# Side-chain swaps in an antibody Fv against a winged helix-turn-helix protein

The target was a winged helix-turn-helix domain-containing protein from Gammaproteobacteria.

Target sequence: MDKLKRSQNQIIKDHLLTGQSITRWQAIELYRIATLPTRINQLENTGLTIQRKRVNKDGKHWNVYWIDADNLASGVQS

Starting Fv, with each chain numbered sequentially: VH: EVKLLESGGGLVKPGGSLKLSCTASGITISSNFMSWVRQIPEKRLEWVASILITGITNYPDSVAGRFTISRDNVRNILYLQMSSLRSEDTALYYCARQNFPYYWGQGTLVTVSS VL: DIVMTQAAFSNPVTLGTSASISCRSTKSNLLSEVVKDFYWYLQKPGQSPQLLIYQISNRASGVPNRFSSSGSGTDFTLRISRVEAEDVGVYYCAQLLDLKWTFGGGTKLEIK

This is the structural model for those sequences.
Amino acid sequence: MDKLKRSQNQIIKDHLLTGQSITRWQAIELYRIATLPTRINQLENTGLTIQRKRVNKDGKHWNVYWIDADNLASGVQS
Amino acid sequence: EVKLLESGGGLVKPGGSLKLSCTASGITISSNFMSWVRQIPEKRLEWVASILITGITNYPDSVAGRFTISRDNVRNILYLQMSSLRSEDTALYYCARQNFPYYWGQGTLVTVSS
Amino acid sequence: DIVMTQAAFSNPVTLGTSASISCRSTKSNLLSEVVKDFYWYLQKPGQSPQLLIYQISNRASGVPNRFSSSGSGTDFTLRISRVEAEDVGVYYCAQLLDLKWTFGGGTKLEIK
Repeated sequence: MDKLKRSQNQIIKDHLLTGQSITRWQAIELYRIATLPTRINQLENTGLTIQRKRVNKDGKHWNVYWIDADNLASGVQS
Repeated sequence: EVKLLESGGGLVKPGGSLKLSCTASGITISSNFMSWVRQIPEKRLEWVASILITGITNYPDSVAGRFTISRDNVRNILYLQMSSLRSEDTALYYCARQNFPYYWGQGTLVTVSS
Repeated sequence: DIVMTQAAFSNPVTLGTSASISCRSTKSNLLSEVVKDFYWYLQKPGQSPQLLIYQISNRASGVPNRFSSSGSGTDFTLRISRVEAEDVGVYYCAQLLDLKWTFGGGTKLEIK
């Protein structure tokens, strides 16, 4: 497994565990990560429950991802 | 039980520097999204710095270039290095865990005055 | 930049009655039904802020069920049923967007 890809997964995990949502454009702007859907799928394979919703605006669409409150507790380690 | 305790506040002249510390028990600083938030007495709260588990940091424009958040993972301490201090930086400074579950310290007072 | 606006004071309330505190944001980073980056804090006299509500409507641990929160887009409301003496303090709304926290100016709850 690529060491860089694991680091990108951790960055996206950190973001989601703040309780904040994320979109593909935010991942690029904040972290220079262009592969958010791949990061999300890989994080889900590790057991993290991530919510998503498709947003449609001005003829365009994209996904918004977040971790619901109930799942924040299960995803947090002290 | 999680406890966050800020220290290092005090009186400093404009243009001066000060380094705040936050000691933590019950959590590991490097494993959490940590922030500094300040409050002018009886006025609004203002976020001033964050550091993520990965070490990514962020600051509002009001303090960017003057404040630096950092951590000592061995001693489990969060820092805020402040420089080029101004009178408007006078505030009570809180250390906070900004991922679930959320905790705030009691704050340390910084006074910037001639 | 995001500005979050609250009235500085609530109307004074009689113990045991309901109170509502409003917060308006100049910007939502998401459509209303998926905005989860909204929080309420209470600062009791002489204390640091404590979290009441996270992700719009979820009560933090130990917060009584007489506190509830709702809202969408740019408008959010904290409701307190059966106000008690220990509810006195300043209530702050907060938004976390792109790793940046923005806080409202606070609304002071007063008892008649």

All structures and binding effects described here were predicted by computation, and none was measured experimentally.

## VH L52R

The swap L52R in VH made the design less likely to bind, by the model, so the starting Fv remained the reference, the best design so far. This CDR-H2 leucine had only grazed target D14 and Y31, whereas arginine lay against target H15. A long, charged side chain may have been a poor fit beside this helix.

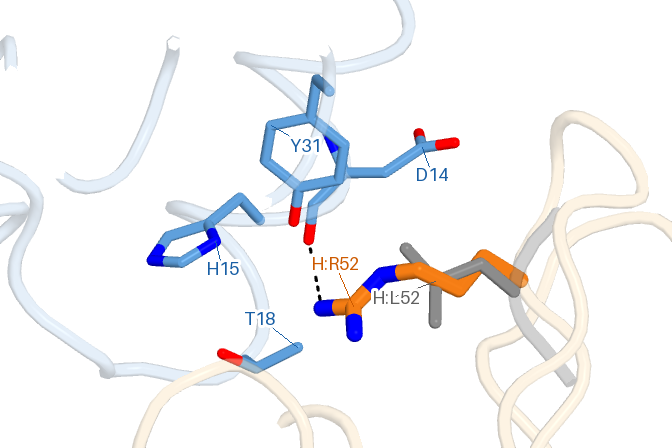
VH L52R, with the old side chain in gray, the new one in orange and target D14, H15, T18 and Y31 in blue. Each close-up shows one of several predicted models, with close polar atoms joined by dashes; a bond that most other predictions lack is treated as absent in the text.

## VL E33L

With VL E33L, the predicted likelihood of binding was about the same. The CDR-L1 glutamate had no stable partner, while leucine reached K57 on a target strand. The added contact brought no evident benefit, and the swap was set aside.

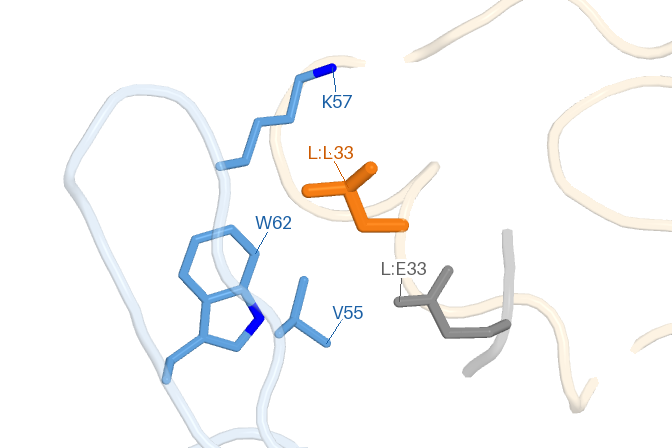
VL E33L near target V55, K57 and W62, with the old binder laid onto the new pose.

## VL D37L

The model judged VL D37L far less likely to bind than the reference. In CDR-L1, the aspartate had rested against target Q20 and hydrogen-bonded to both the backbone and side chain of target S21. Leucine's side chain cannot form such bonds, which probably mattered at this polar loop, although the variant could not be placed reliably on the target.

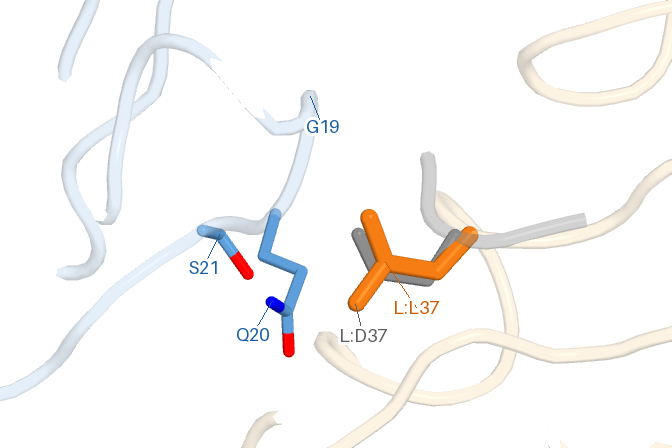
VL D37L beside target G19, Q20 and S21.

## VH F33Y/F100Y

The double swap VH F33Y/F100Y left the modelled chance of binding essentially unchanged and was not kept. In CDR-H1, Y33 met target T18 as phenylalanine had, while in CDR-H3, Y100 exchanged target L72 and A73 for A69.

The pose also shifted. VH L52 gained contact with target T18, and VH T54 left target I11 and hydrogen-bonded to D14. Meanwhile, VH I53 lost target D14, and VH Y102 lost its bond to the target T18 backbone. These gains and losses may have cancelled.

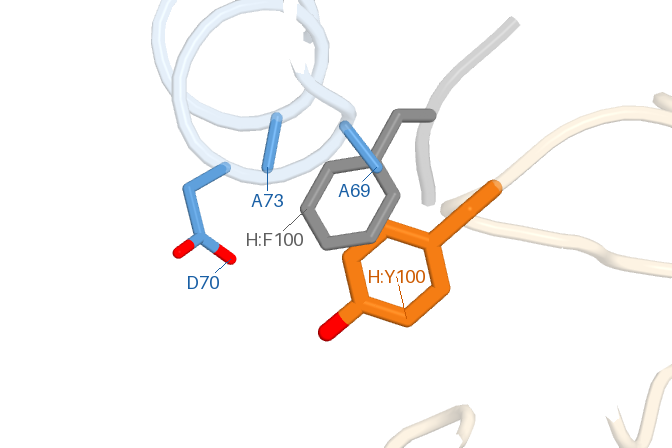
VH F100Y near target A69, D70 and A73, with the old binder superposed on the new pose.

## VL L96F

By the model, VL L96F was about as likely to bind as the reference. Leucine and phenylalanine both leaned on target Q20 from CDR-L3, so the larger ring found no new partner, and leucine stayed.

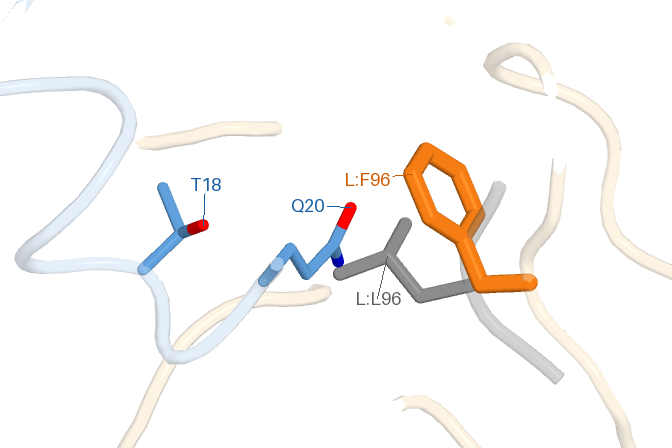
VL L96F with target T18 and Q20.

## VH I53R/N99Q

Combining I53R/N99Q in VH made no appreciable difference to the predicted chance of binding. Arginine in CDR-H2 touched target D14 as isoleucine had, without forming the salt bridge their charges might suggest. In CDR-H3, glutamine only brushed target L17 and T18, like the asparagine before it. Neither swap was retained.

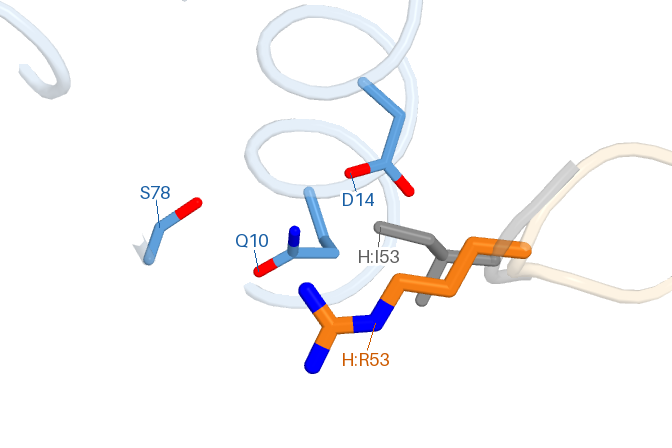
VH I53R with target Q10, D14 and S78.

## VL L99N

VL L99N was far more likely to bind, by the model, and became the reference. The CDR-L3 leucine had simply rested against target Y31. Asparagine hydrogen-bonded to both target Y31 and Q20, and the backbones of VL N99 and D98 also bonded to Q20. A small amide, able to donate and accept hydrogen bonds, apparently suited these polar partners better than a hydrocarbon did.

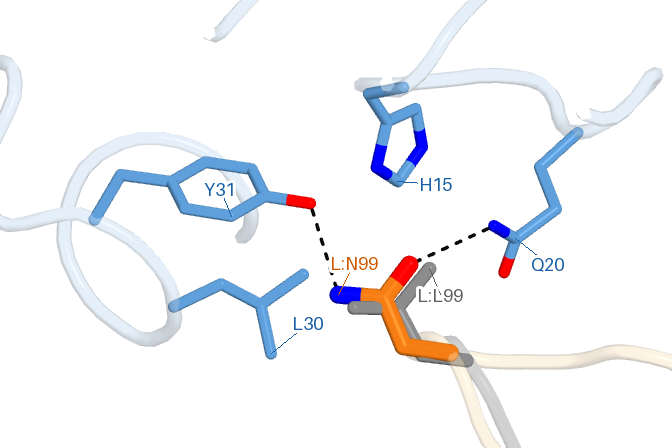
VL L99N among target H15, Q20, L30 and Y31.

## VL K36Y/D98E

Adding VL K36Y/D98E made binding far less likely in the model, and both swaps were dropped. In the reference, K36 of CDR-L1 lay against target W66, while D98 of CDR-L3 hydrogen-bonded to target Q26, touched L30 and bonded through its backbone to Q20. The variant gave no trustworthy pose. The longer glutamate may have upset these bonds, or tyrosine may have crowded W66, but the two effects could not be separated.

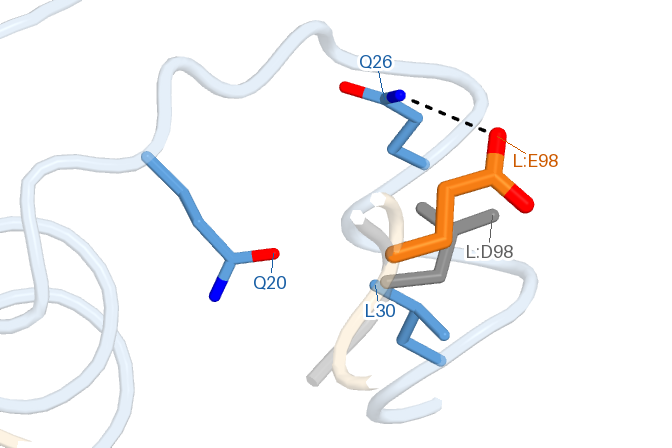
VL D98E with target Q20, Q26 and L30.

## VL L96F alongside N99

Repeated on the reference carrying VL N99, the swap VL L96F was far less likely to bind, according to the model, and was rejected. Phenylalanine still met target Q20, but the pose moved. VL D98 and N99 lost their backbone bonds to Q20, and D98 its bond to target Q26. New contacts from VH N99 to target T18 and from VL D37 to target S21 did not compensate. A ring tolerated earlier thus seemed incompatible with the new bonding around Q20.

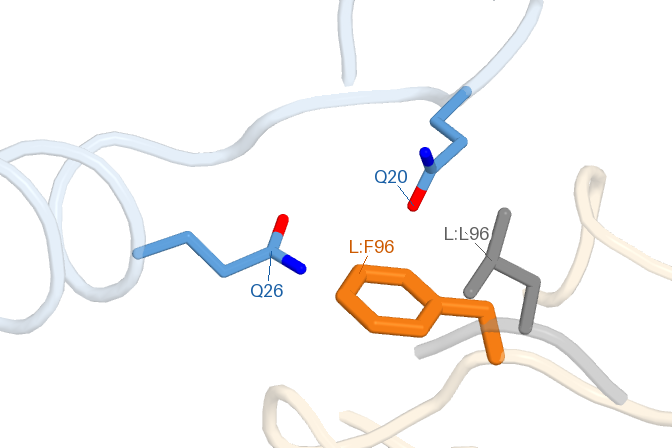
VL L96F near target Q20 and Q26, with the old binder overlaid on the new pose.

## VL L96K

At the same position, VL L96K lowered the computed likelihood of binding. Lysine preserved leucine's contact with target Q20, and also touched target T18 and hydrogen-bonded to its backbone. VL L31 and D37 gained contacts with target Q26 and Q20, respectively. These additions did not explain the decline, though partly burying a charge may have been costly. Leucine was kept.

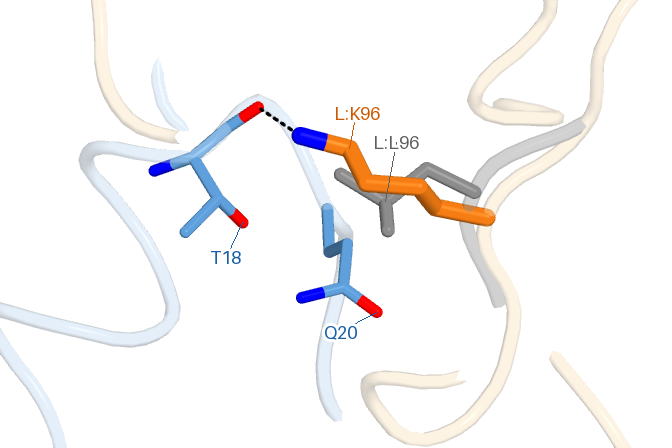
VL L96K beside target T18 and Q20.

## VL E33L/D98N

The variant VL E33L/D98N was more likely to bind, by the model, and replaced the reference. L33 again reached target K57, where glutamate had made no lasting contact, and N98 preserved the aspartate's contacts with target Q20, Q26 and L30. VL D37 regained its hydrogen bonds to target S21, while VL V34 lost target K53 and W66.

Both swaps removed a negative charge, which may have eased burial at the interface. E33L had been neutral on the starting Fv, but D98N was never tested alone, so the gain could be assigned only to the pair.

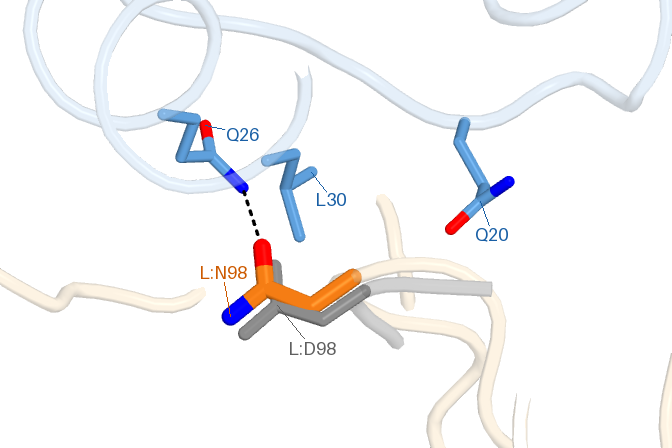
VL D98N with target Q20, Q26 and L30.

## VH F33Y

On its own, VH F33Y left the design about as likely to bind in the model and was not adopted. Phenylalanine in the reference touched target D14 and T18, whereas tyrosine touched only T18. The added hydroxyl found no hydrogen-bonding partner on the target.

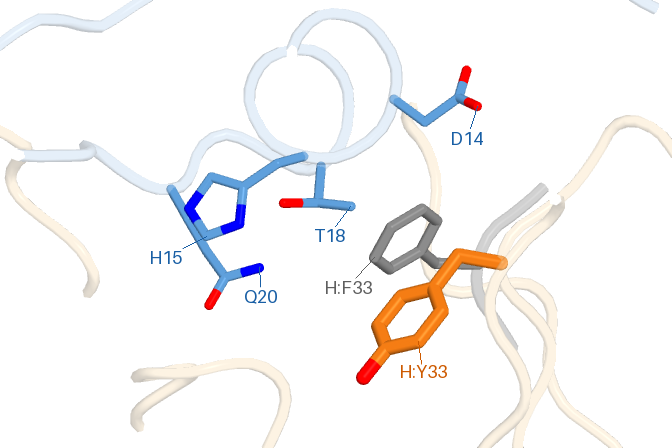
VH F33Y near target D14, H15, T18 and Q20.

## VL K36R/N99L

Binding was predicted to be far less likely with VL K36R/N99L, so the reference stood. Arginine kept lysine's contact with target W66 and added a salt bridge to target D68. Leucine retained the backbone bond to target Q20 and lay against Y31, but lacked asparagine's side-chain bonds to both. Elsewhere, VH T54 gained a backbone bond to target D14, and VH Y102 lost its bond to target T18.

Given the earlier effect of L99N alone, its reversal was the likelier cause, although a contribution from K36R could not be excluded.

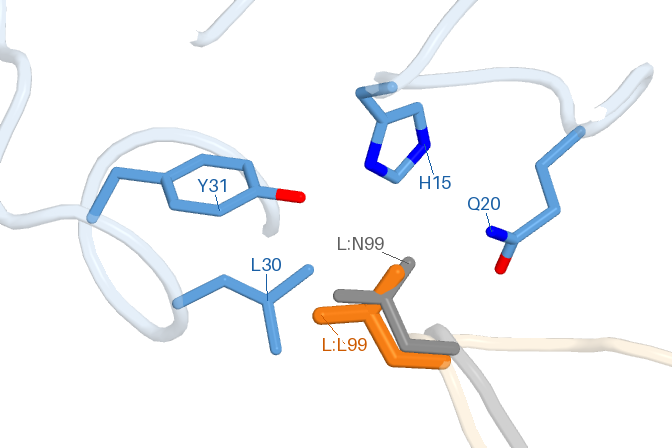
VL N99L among target H15, Q20, L30 and Y31.

## VH N32Y/N99R

The model found VH N32Y/N99R neither clearly more nor less likely to bind. Position 32 in CDR-H1 had no persistent target contact with either side chain. In CDR-H3, arginine settled against target L17, which asparagine had only skimmed along with T18. The closer contact brought no apparent gain, and the pair was left out.

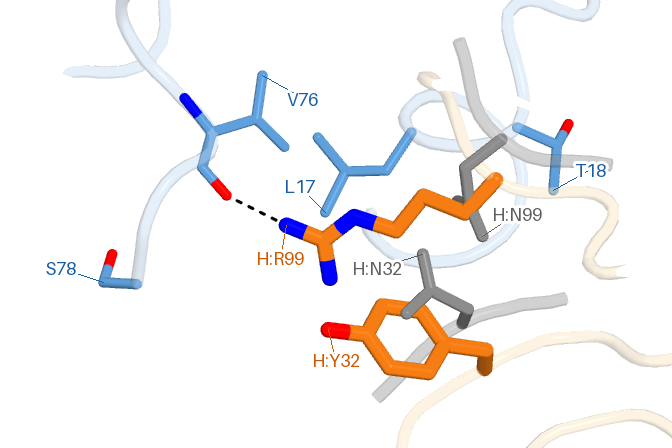
VH N32Y/N99R with target L17, T18, V76 and S78.

## VH I53L

After VH I53L, the modelled likelihood of binding held roughly steady, and the reference was unchanged. Both isomers rested against target D14, suggesting that side-chain branching mattered little here.

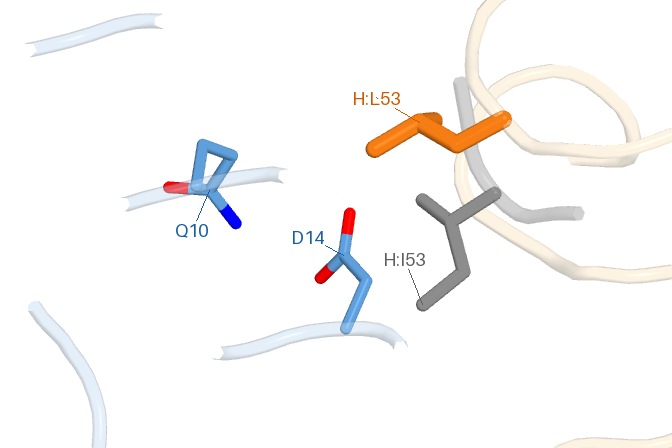
VH I53L beside target Q10 and D14.

## The final design: VL E33L/D98N/L99N

The best design overall carried VL E33L/D98N/L99N with an unaltered VH. By the model, it was far more likely to bind than the starting Fv, and its interface was predicted with moderate confidence.

Final sequences: VH: EVKLLESGGGLVKPGGSLKLSCTASGITISSNFMSWVRQIPEKRLEWVASILITGITNYPDSVAGRFTISRDNVRNILYLQMSSLRSEDTALYYCARQNFPYYWGQGTLVTVSS VL: DIVMTQAAFSNPVTLGTSASISCRSTKSNLLSLVVKDFYWYLQKPGQSPQLLIYQISNRASGVPNRFSSSGSGTDFTLRISRVEAEDVGVYYCAQLLNNKWTFGGGTKLEIK

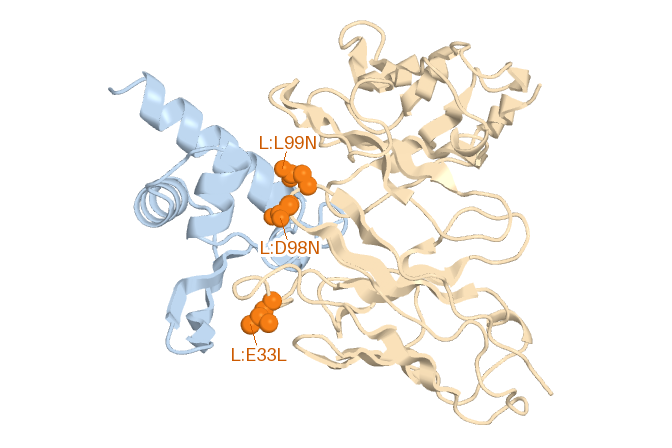
The whole final complex, with the target in pale blue, the binder in pale orange and the side chains of VL E33L/D98N/L99N as orange spheres.

## What the target wanted from a binder

The predictions favored hydrogen-bonding partners around target Q20 and S21. The clearest preference was for asparagine over leucine at VL 99, bridging target Q20 and Y31. Around it, they favored aspartate at VL 37 for target S21, leucine at VL 96 against Q20 and, as a pair, VL N98 at target Q26 with VL L33 at target K57.

Other contacts supported the final model but were not tested individually. VL Q55 bonded to the target backbone at G19, I67 and A69, and VH Y102 did so at T18. VL L31 covered target W25 and W62, and VL K36 lay on W66. VH 33 and 53 tolerated the alternatives tried against the helix bearing target D14 and T18, but no VH variant improved predicted binding.

The predictions argued against leucine at VL 37 or 99, arginine at VH 52, the pair VL K36Y/D98E, and phenylalanine or lysine at VL 96 once N99 was present. Overall, they favored preserving the hydrogen bonds around target Q20 over simply adding contacts.